User: Which surface of the phosphocarrier protein HPr does this antibody Fv cover?

Target: MTDEARRNKGVLLPVRKAIVQSPIGLHARPAAVFVRAVTDSGLPVRIGKEGIAPVDARSLLEVMTADFHCGCQVELSIDPDALPARYSVESAEAALEGLMLLLEADAAA

Starting Fv: VH: QVQLVQSGAEVKKPGASVKVSCKASGYTFDDYNINWMRQAPGQGLEWMGWILLLIRVKTYADKFQGRVTFTLDTSISTAYMELSRLRSDDTAVYYCARVQRIDFAYVSDYWGQGTLVTVSS VL: DVVMTQSPLSLPVTLGQPASISCRSSQSLVDDDGNKELHWYLQKPGQSPQLLIYLASKRFSGVPDRFSGSGSGTDFTLKISRVEAEDVGVYYCMQDYSIAWTFGQGTKLEIK

Computed backbone of the complex, before any changes:
Amino acid sequence: MTDEARRNKGVLLPVRKAIVQSPIGLHARPAAVFVRAVTDSGLPVRIGKEGIAPVDARSLLEVMTADFHCGCQVELSIDPDALPARYSVESAEAALEGLMLLLEADAAA
Amino acid sequence: QVQLVQSGAEVKKPGASVKVSCKASGYTFDDYNINWMRQAPGQGLEWMGWILLLIRVKTYADKFQGRVTFTLDTSISTAYMELSRLRSDDTAVYYCARVQRIDFAYVSDYWGQGTLVTVSS
Amino acid sequence: DVVMTQSPLSLPVTLGQPASISCRSSQSLVDDDGNKELHWYLQKPGQSPQLLIYLASKRFSGVPDRFSGSGSGTDFTLKISRVEAEDVGVYYCMQDYSIAWTFGQGTKLEIK
Repeated sequence: MTDEARRNKGVLLPVRKAIVQSPIGLHARPAAVFVRAVTDSGLPVRIGKEGIAPVDARSLLEVMTADFHCGCQVELSIDPDALPARYSVESAEAALEGLMLLLEADAAA
Repeated sequence: QVQLVQSGAEVKKPGASVKVSCKASGYTFDDYNINWMRQAPGQGLEWMGWILLLIRVKTYADKFQGRVTFTLDTSISTAYMELSRLRSDDTAVYYCARVQRIDFAYVSDYWGQGTLVTVSS
Repeated sequence: DVVMTQSPLSLPVTLGQPASISCRSSQSLVDDDGNKELHWYLQKPGQSPQLLIYLASKRFSGVPDRFSGSGSGTDFTLKISRVEAEDVGVYYCMQDYSIAWTFGQGTKLEIK
């Protein structure tokens, strides 16, 4: 069932692509900031790239171990079975866009 | 010590707008979210919405959608709430509060002193 | 919206006696992980609200142990084992389970 997004609470699962702009990738402070933003949202966000299974974006260890380097194209998604009732599809989509902008808001050097 | 200081009381006519400021100190402004509530005279508390500061995502209660706007000025650690097209039943004390996430709950741990907005003709 | 109904709305109590406040929600506040998304605030006269209890039963930092919370599903209770003069004010339950987040009507506790 590859299209589980259509079944989550009767709506499509939000998905968002982004490019990691941090010069050191998602490591150290950039990773901590990103993971904090995910956990503060309260959403079960997953982050993936080609070649690996998506990892839990709420886990600093998983994010750093997956080695998302500068320039890496990633996909942010929400596990349809874990979407909290406090979220609508619209608010979840807004949060994924905010996370994409955080990843692409390049720290200058 | 954590402190949220709001702007002073305002008197407005129906149809006007009001902008309430909430200046934070004693903590890292971007690390916590902000709730906005109001309380009409002699009534209970009503949630207006919140802002997730790290990703700048704003959620408004449906009742206020289209009339309320939350903005930030992070250079002075200040949040703003603007309510437009005021009606007499918008007369209330307006509160900002810092949101702490504790064990998956979103709780308001520090509140501003409140701002009385009076809407009368 | 989730409707939060408190009882009683007015609670006169003799100093040193126990007090109990009920909060009922129009739907369950227990999420898939078992978290009870119900919180209690106190608004003392002339003050802003302050957090007392979060997640139904957990005391916030600095809250005296005479305050306790319990309940699950749709029925929640705040208890004060021995009411003190400083406990006067309006008590609100609040849910953050489902948007819009909502408060109960408030229970005004007074010393008689």

Advisor: It covers helical stretches around target Arg36 and Ala95, and the loop carrying target Arg86. All structures and binding outcomes here are computed, not measured. Numbering runs sequentially along each chain. Each candidate is built on and compared with the reference, the best design so far.

User: Heavy-chain Leu54 rests against target Arg36 and Ala37, and light-chain Glu37 forms a salt bridge with target Arg86. Does Leu54→Glu + Glu37→Asp weaken or strengthen the association?

Advisor: It is predicted to weaken it greatly, and no reliable pose emerges. Charging a hydrophobic contact and shortening a bridging side chain could each contribute.

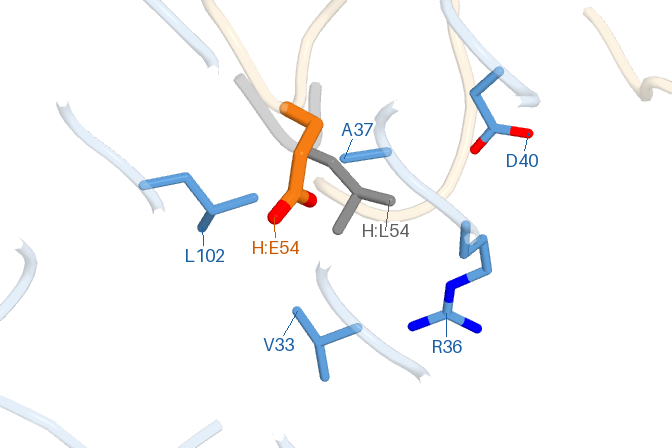
Heavy-chain Leu54→Glu (old side chain gray, new orange) near target Arg36, Ala37 and Asp40 (blue). Dashes in these pictures mark polar contacts in a single prediction; the text follows the consensus of the predictions, so the two can differ.

User: Heavy-chain Leu52 grazes target Asp40, Ser41 and Tyr87. Is Leu52→Arg favourable?

Advisor: No, it is predicted to be highly unfavourable. The binder cannot be placed confidently, perhaps because arginine lacks room among its present neighbours.

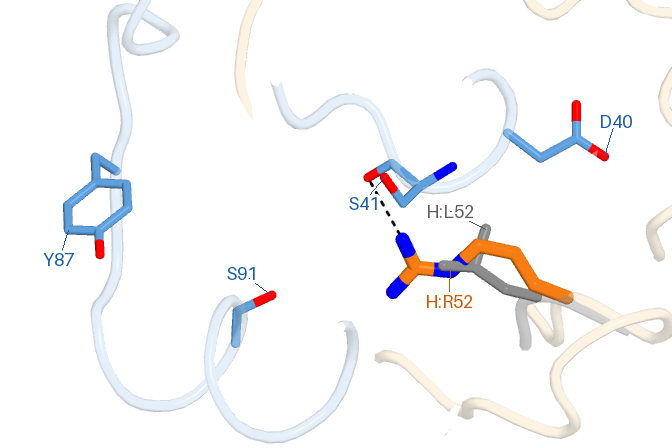
Heavy-chain Leu52→Arg near target Asp40, Ser41 and Tyr87.

User: Heavy-chain Phe104 brushes target Arg86, the salt-bridge partner of light-chain Glu37. Where does Phe104→Asp + Glu37→Phe land relative to the reference?

Advisor: Above it in the predictions, so this becomes the reference. Asp104 makes a backbone hydrogen bond to target Arg86, and Phe37 lies against that arginine. Heavy-chain Asp31 gains a salt bridge to target Arg36, and heavy-chain Asn33 a hydrogen bond to target Asp40. An aromatic face with an acid nearby may suit arginine, but neither mutation can be credited alone.

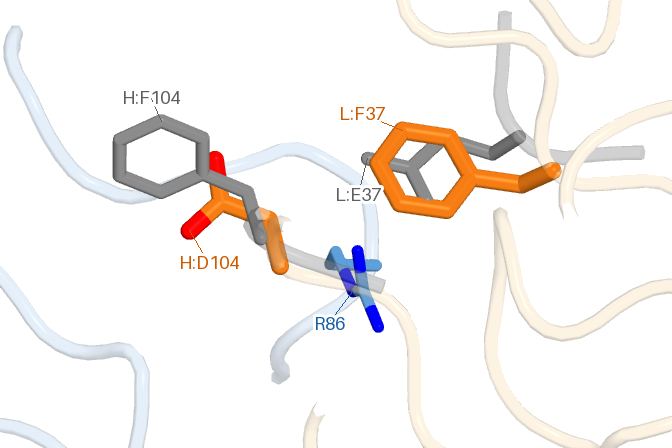
Heavy-chain Phe104→Asp + light-chain Glu37→Phe around target Arg86.

User: Heavy-chain Asp104 now has that backbone bond, while light-chain Ser98 skims target Ala85 and Arg86. Does Asp104→Trp + Ser98→Glu make the binder less effective?

Advisor: Yes, far less effective by prediction, with no dependable pose. Tryptophan may crowd the target loop, though the glutamate could also be responsible.

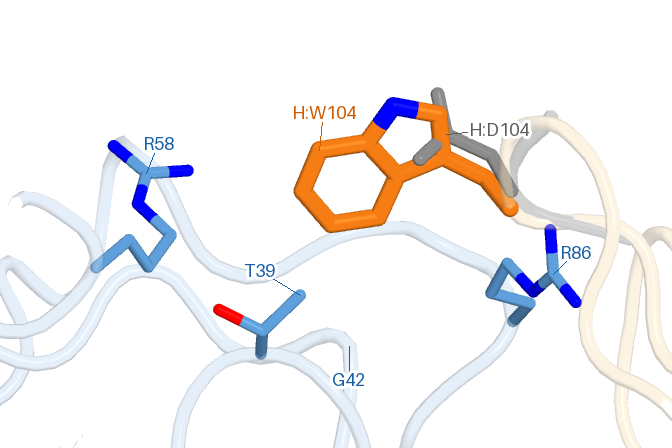
Heavy-chain Asp104→Trp, laid onto the reference pose, near target Thr39, Gly42 and Arg86.

User: Heavy-chain Arg101 hydrogen-bonds to the target's Thr39 backbone and leans on Thr39 and Asp40. After Arg101→Ser, how well does the Fv bind?

Advisor: Much less well, the prediction suggests, and its placement is uncertain. Serine is probably too short to supply those contacts.

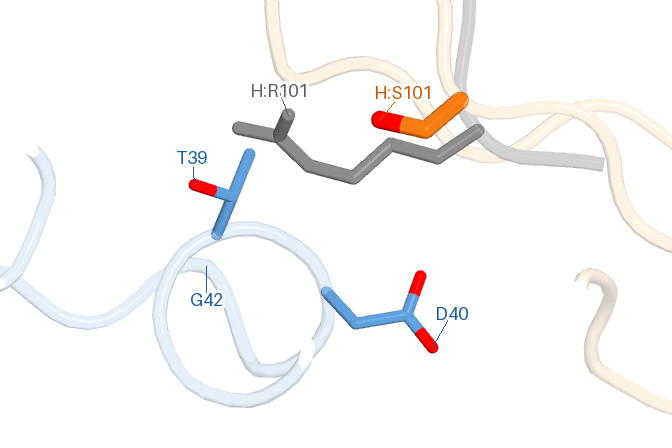
Heavy-chain Arg101→Ser near target Thr39, Asp40 and Gly42.

User: Light-chain Tyr97 lightly touches target Ala85 and Arg86. Would you expect Tyr97→Leu to destabilise the complex?

Advisor: No, predicted stability stays about the same, and the reference keeps tyrosine. Leu97 bonds backbone to backbone with target Arg86, which presumably needs no particular side chain.

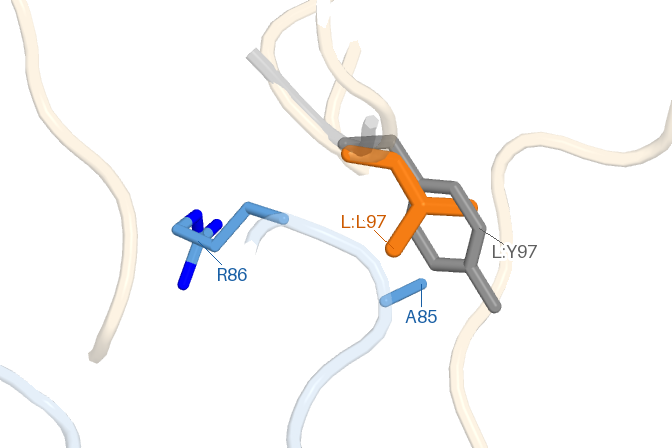
Light-chain Tyr97→Leu beside target Ala85 and Arg86.

User: Light-chain Ile99 hardly reaches target Arg86. Does Ile99→Glu weaken or strengthen the association?

Advisor: It strengthens the predicted association greatly, and this candidate becomes the reference. Glu99 lies against target Tyr87 and hydrogen-bonds to target Ser88, including its backbone, and Ser91. Light-chain Tyr97 also settles against target Arg86. A carboxylate accepting these bonds apparently outweighs the loss of hydrogen bonds from heavy-chain Asp31 and Asn33.

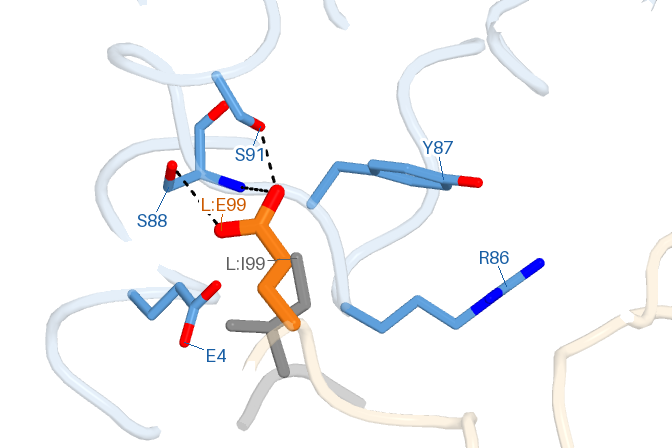
Light-chain Ile99→Glu near target Tyr87, Ser88 and Ser91.

User: Heavy-chain Asp31 pairs with target Arg36, and light-chain Glu99 holds those serines. Is Asp31→Lys + Glu99→Met favourable?

Advisor: No, it is computed to be very unfavourable. Lys31 makes only a backbone hydrogen bond to target Arg36, and Met99 touches target Arg86 and Tyr87 without bonding to the serines. The lost polar contacts probably outweigh a new salt bridge from light-chain Asp96 to target Arg86.

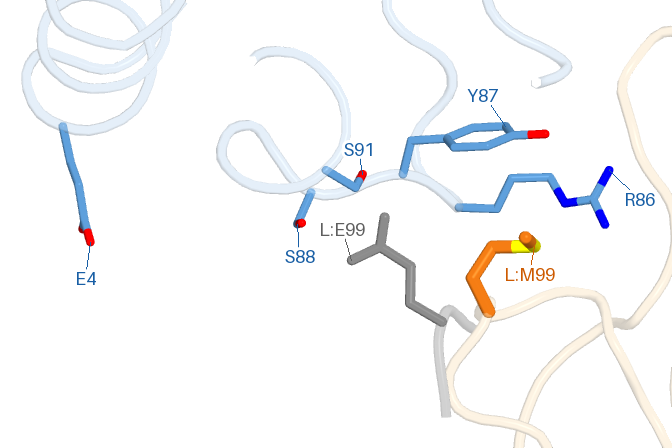
Light-chain Glu99→Met near target Arg86, Tyr87, Ser88 and Ser91.

User: Heavy-chain Asp104 now only grazes target Arg86, while light-chain Phe37 presses against it. Where does Asp104→Trp + Phe37→Trp land?

Advisor: Far below the reference in predicted binding. Trp37 still meets target Arg86, but Trp104 finds no steady partner, and heavy-chain Asp31 loses its salt bridge. Added bulk at either position may shift the interface.

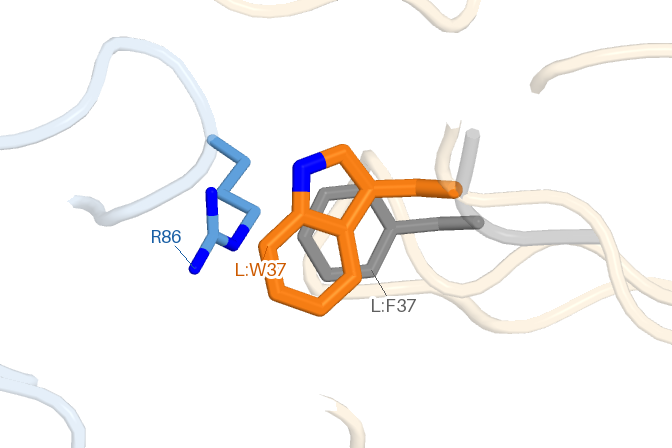
Light-chain Phe37→Trp beside target Arg86.

User: Heavy-chain Tyr106 rests on target Asp40 and hydrogen-bonds to the target backbone at Asp40, Ser41 and Gly42. Light-chain Phe37 covers target Arg86. Does Tyr106→Gln + Phe37→Asp make the binder less effective?

Advisor: Yes, it is modelled as less effective. Gln106 keeps only the bond to target Asp40, and Asp37 scarcely meets target Arg86. Losing either ring's contacts could explain the decline.

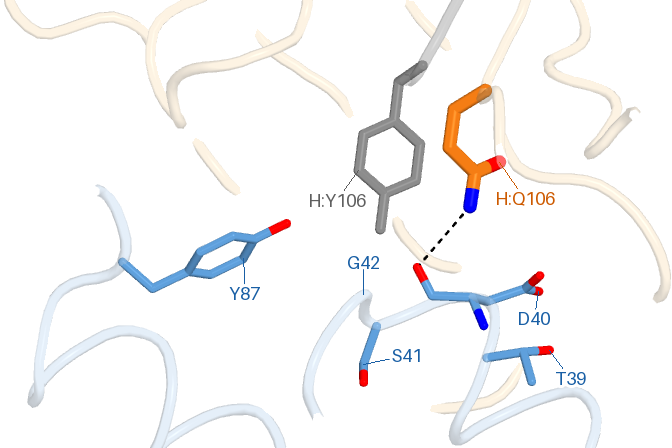
Heavy-chain Tyr106→Gln near target Asp40, Ser41 and Gly42.

User: Heavy-chain Asn33 has only marginal contact with target Asp40. After Asn33→Trp, how well does the Fv bind?

Advisor: Predicted binding is much poorer. Trp33 gains no firmer contact, and heavy-chain Ile55 comes off target Ala95. The large ring may displace its neighbours, though the contacts leave a drop this large unexplained.

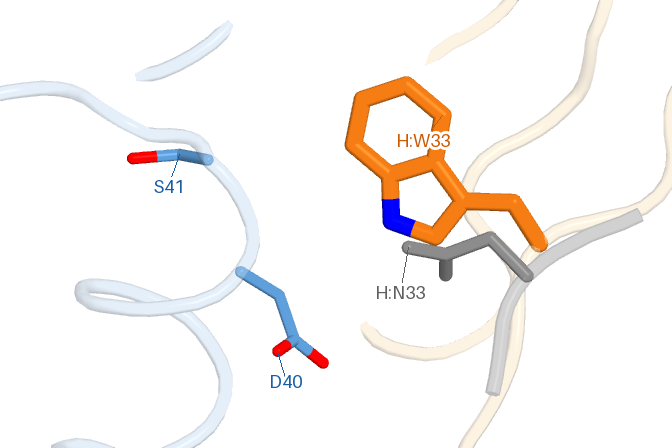
Heavy-chain Asn33→Trp near target Asp40 and Ser41.

User: Heavy-chain Tyr106 bonds to the target backbone from Asp40 to Gly42. Would you expect Tyr106→Leu alone to destabilise the complex?

Advisor: Yes, severe destabilisation is expected. Leu106 merely brushes target Tyr87, and those bonds disappear. The site seems to need tyrosine's reach and hydroxyl group.

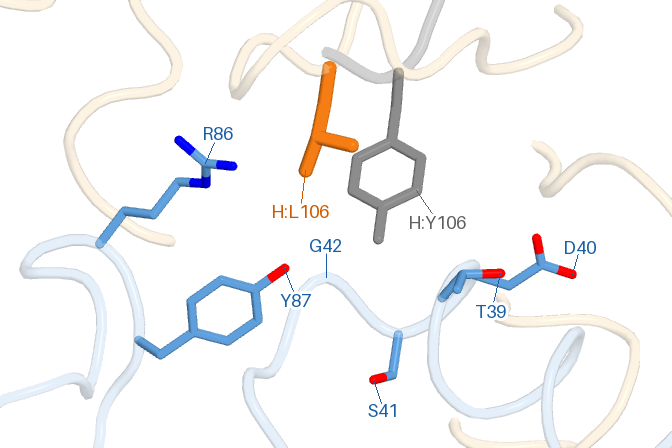
Heavy-chain Tyr106→Leu near target Asp40, Ser41, Gly42 and Tyr87.

User: Heavy-chain Asp31 bridges to target Arg36, and heavy-chain Arg101 contacts target Thr39 and Asp40. Does Asp31→Gly + Arg101→Gln weaken or strengthen the association?

Advisor: It sharply weakens the computed association. Gly31 makes a backbone bond to target Arg36, and Gln101 keeps the bond to target Thr39 but leaves Asp40. Both mutations remove a charge complementary to the target, which may be the cost.

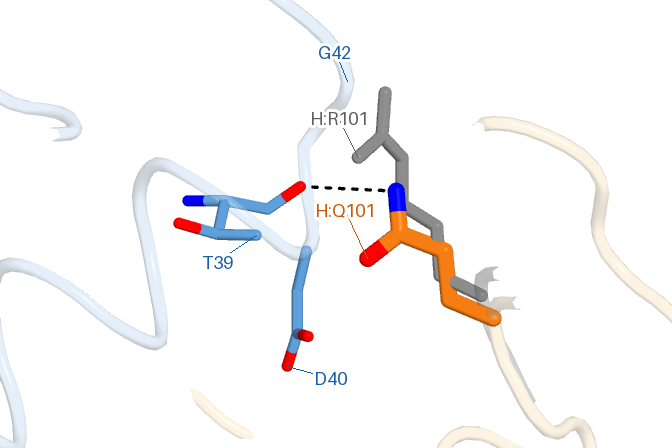
Heavy-chain Arg101→Gln near target Thr39 and Asp40.

User: Heavy-chain Leu52 now sits against target Asp40 and Ser41, and light-chain Glu99 engages target Tyr87, Ser88 and Ser91. Is Leu52→Arg + Glu99→Asp favourable?

Advisor: No, the prediction is strongly unfavourable. Arg52 makes only glancing contact, and Asp99 retains just a bond to target Ser88. Aspartate may be too short, but the arginine could account for the loss too.

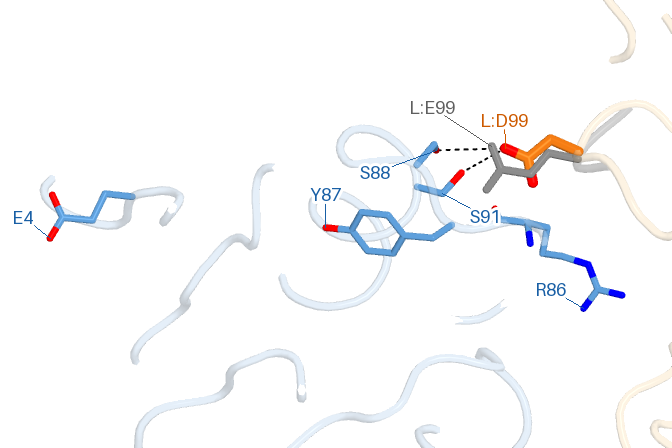
Light-chain Glu99→Asp near target Tyr87, Ser88 and Ser91.

User: Heavy-chain Asn33 skims target Asp40, and heavy-chain Leu52 rests on target Asp40 and Ser41. Where does Asn33→Ser + Leu52→Arg land?

Advisor: About on par in the predictions, so the reference stays. Ser33 remains marginal, while Arg52 hydrogen-bonds to the target backbone at Asp40 and Ser41. The smaller serine may give arginine room it lacks in the earlier candidates.

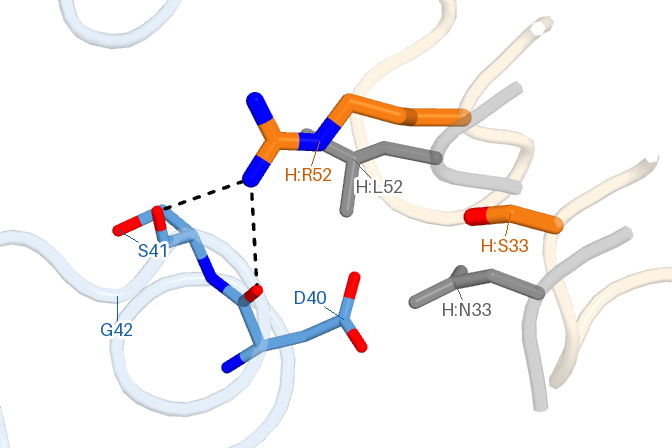
Heavy-chain Asn33→Ser + Leu52→Arg near target Asp40, Ser41 and Gly42.

User: Heavy-chain Leu54 contacts target Arg36 and Ala37, and heavy-chain Tyr106 holds the target backbone from Asp40 to Gly42. Would you expect Leu54→Asp + Tyr106→Val to destabilise the complex?

Advisor: Yes, modelled stability falls steeply. Asp54 still touches target Ala37 but sits near the like-charged target Asp40, and Val106 has no lasting contact. Repulsion and lost hydrogen bonds may both contribute.

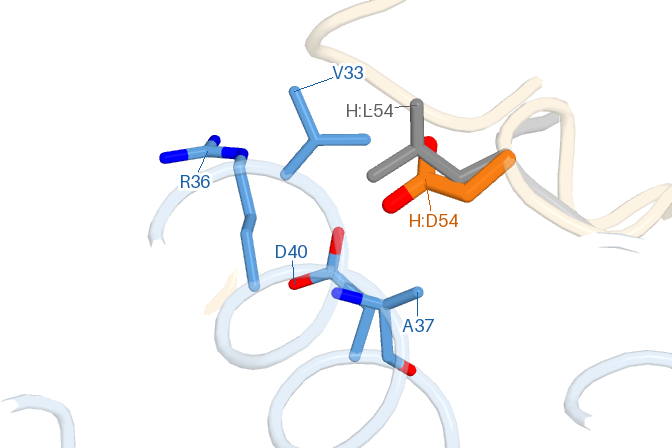
Heavy-chain Leu54→Asp near target Arg36, Ala37 and Asp40.

User: Which candidate ranks highest overall?

Advisor: The one carrying heavy-chain Phe104→Asp + light-chain Glu37→Phe + light-chain Ile99→Glu. Its predicted binding is far better than the starting design's, with moderate confidence in the interface.

Its sequence: VH: QVQLVQSGAEVKKPGASVKVSCKASGYTFDDYNINWMRQAPGQGLEWMGWILLLIRVKTYADKFQGRVTFTLDTSISTAYMELSRLRSDDTAVYYCARVQRIDDAYVSDYWGQGTLVTVSS VL: DVVMTQSPLSLPVTLGQPASISCRSSQSLVDDDGNKFLHWYLQKPGQSPQLLIYLASKRFSGVPDRFSGSGSGTDFTLKISRVEAEDVGVYYCMQDYSEAWTFGQGTKLEIK

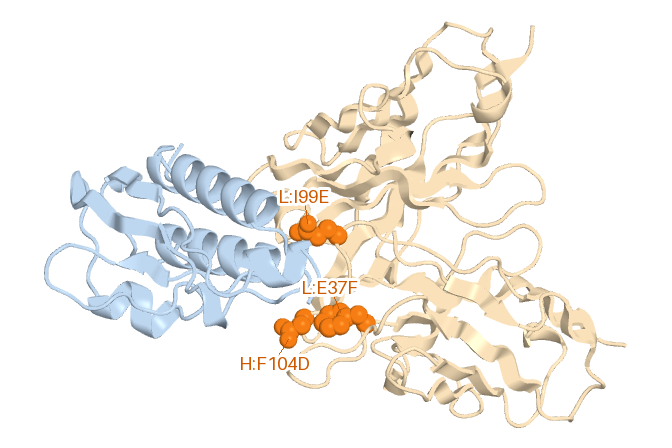
The whole final complex, target pale blue and binder pale orange, with side chains that differ from the start as orange spheres.

User: What does this target want from a binder?

Advisor: Most clearly, the predictions favour glutamate at light-chain 99 for target Ser88 and Ser91, tyrosine at heavy-chain 106 for the target backbone from Asp40 to Gly42, and arginine at heavy-chain 101 for target Thr39 and Asp40.

Paired mutations lend less certain support to light-chain Phe37 and heavy-chain Asp104 around target Arg86, and to acidic heavy-chain Asp31 and hydrophobic heavy-chain Leu54 by target Arg36. Heavy-chain Ile55 and Val57 add nonpolar contact with the target helix around Ala95, though neither is varied.

The predictions argue against tryptophan at heavy-chain 33 and shorter side chains at heavy-chain 101 and 106, and more tentatively against tryptophan at heavy-chain 104 and acids at heavy-chain 54. Leucine suits heavy-chain 52, where arginine is tolerated only in the candidate that also has heavy-chain Ser33.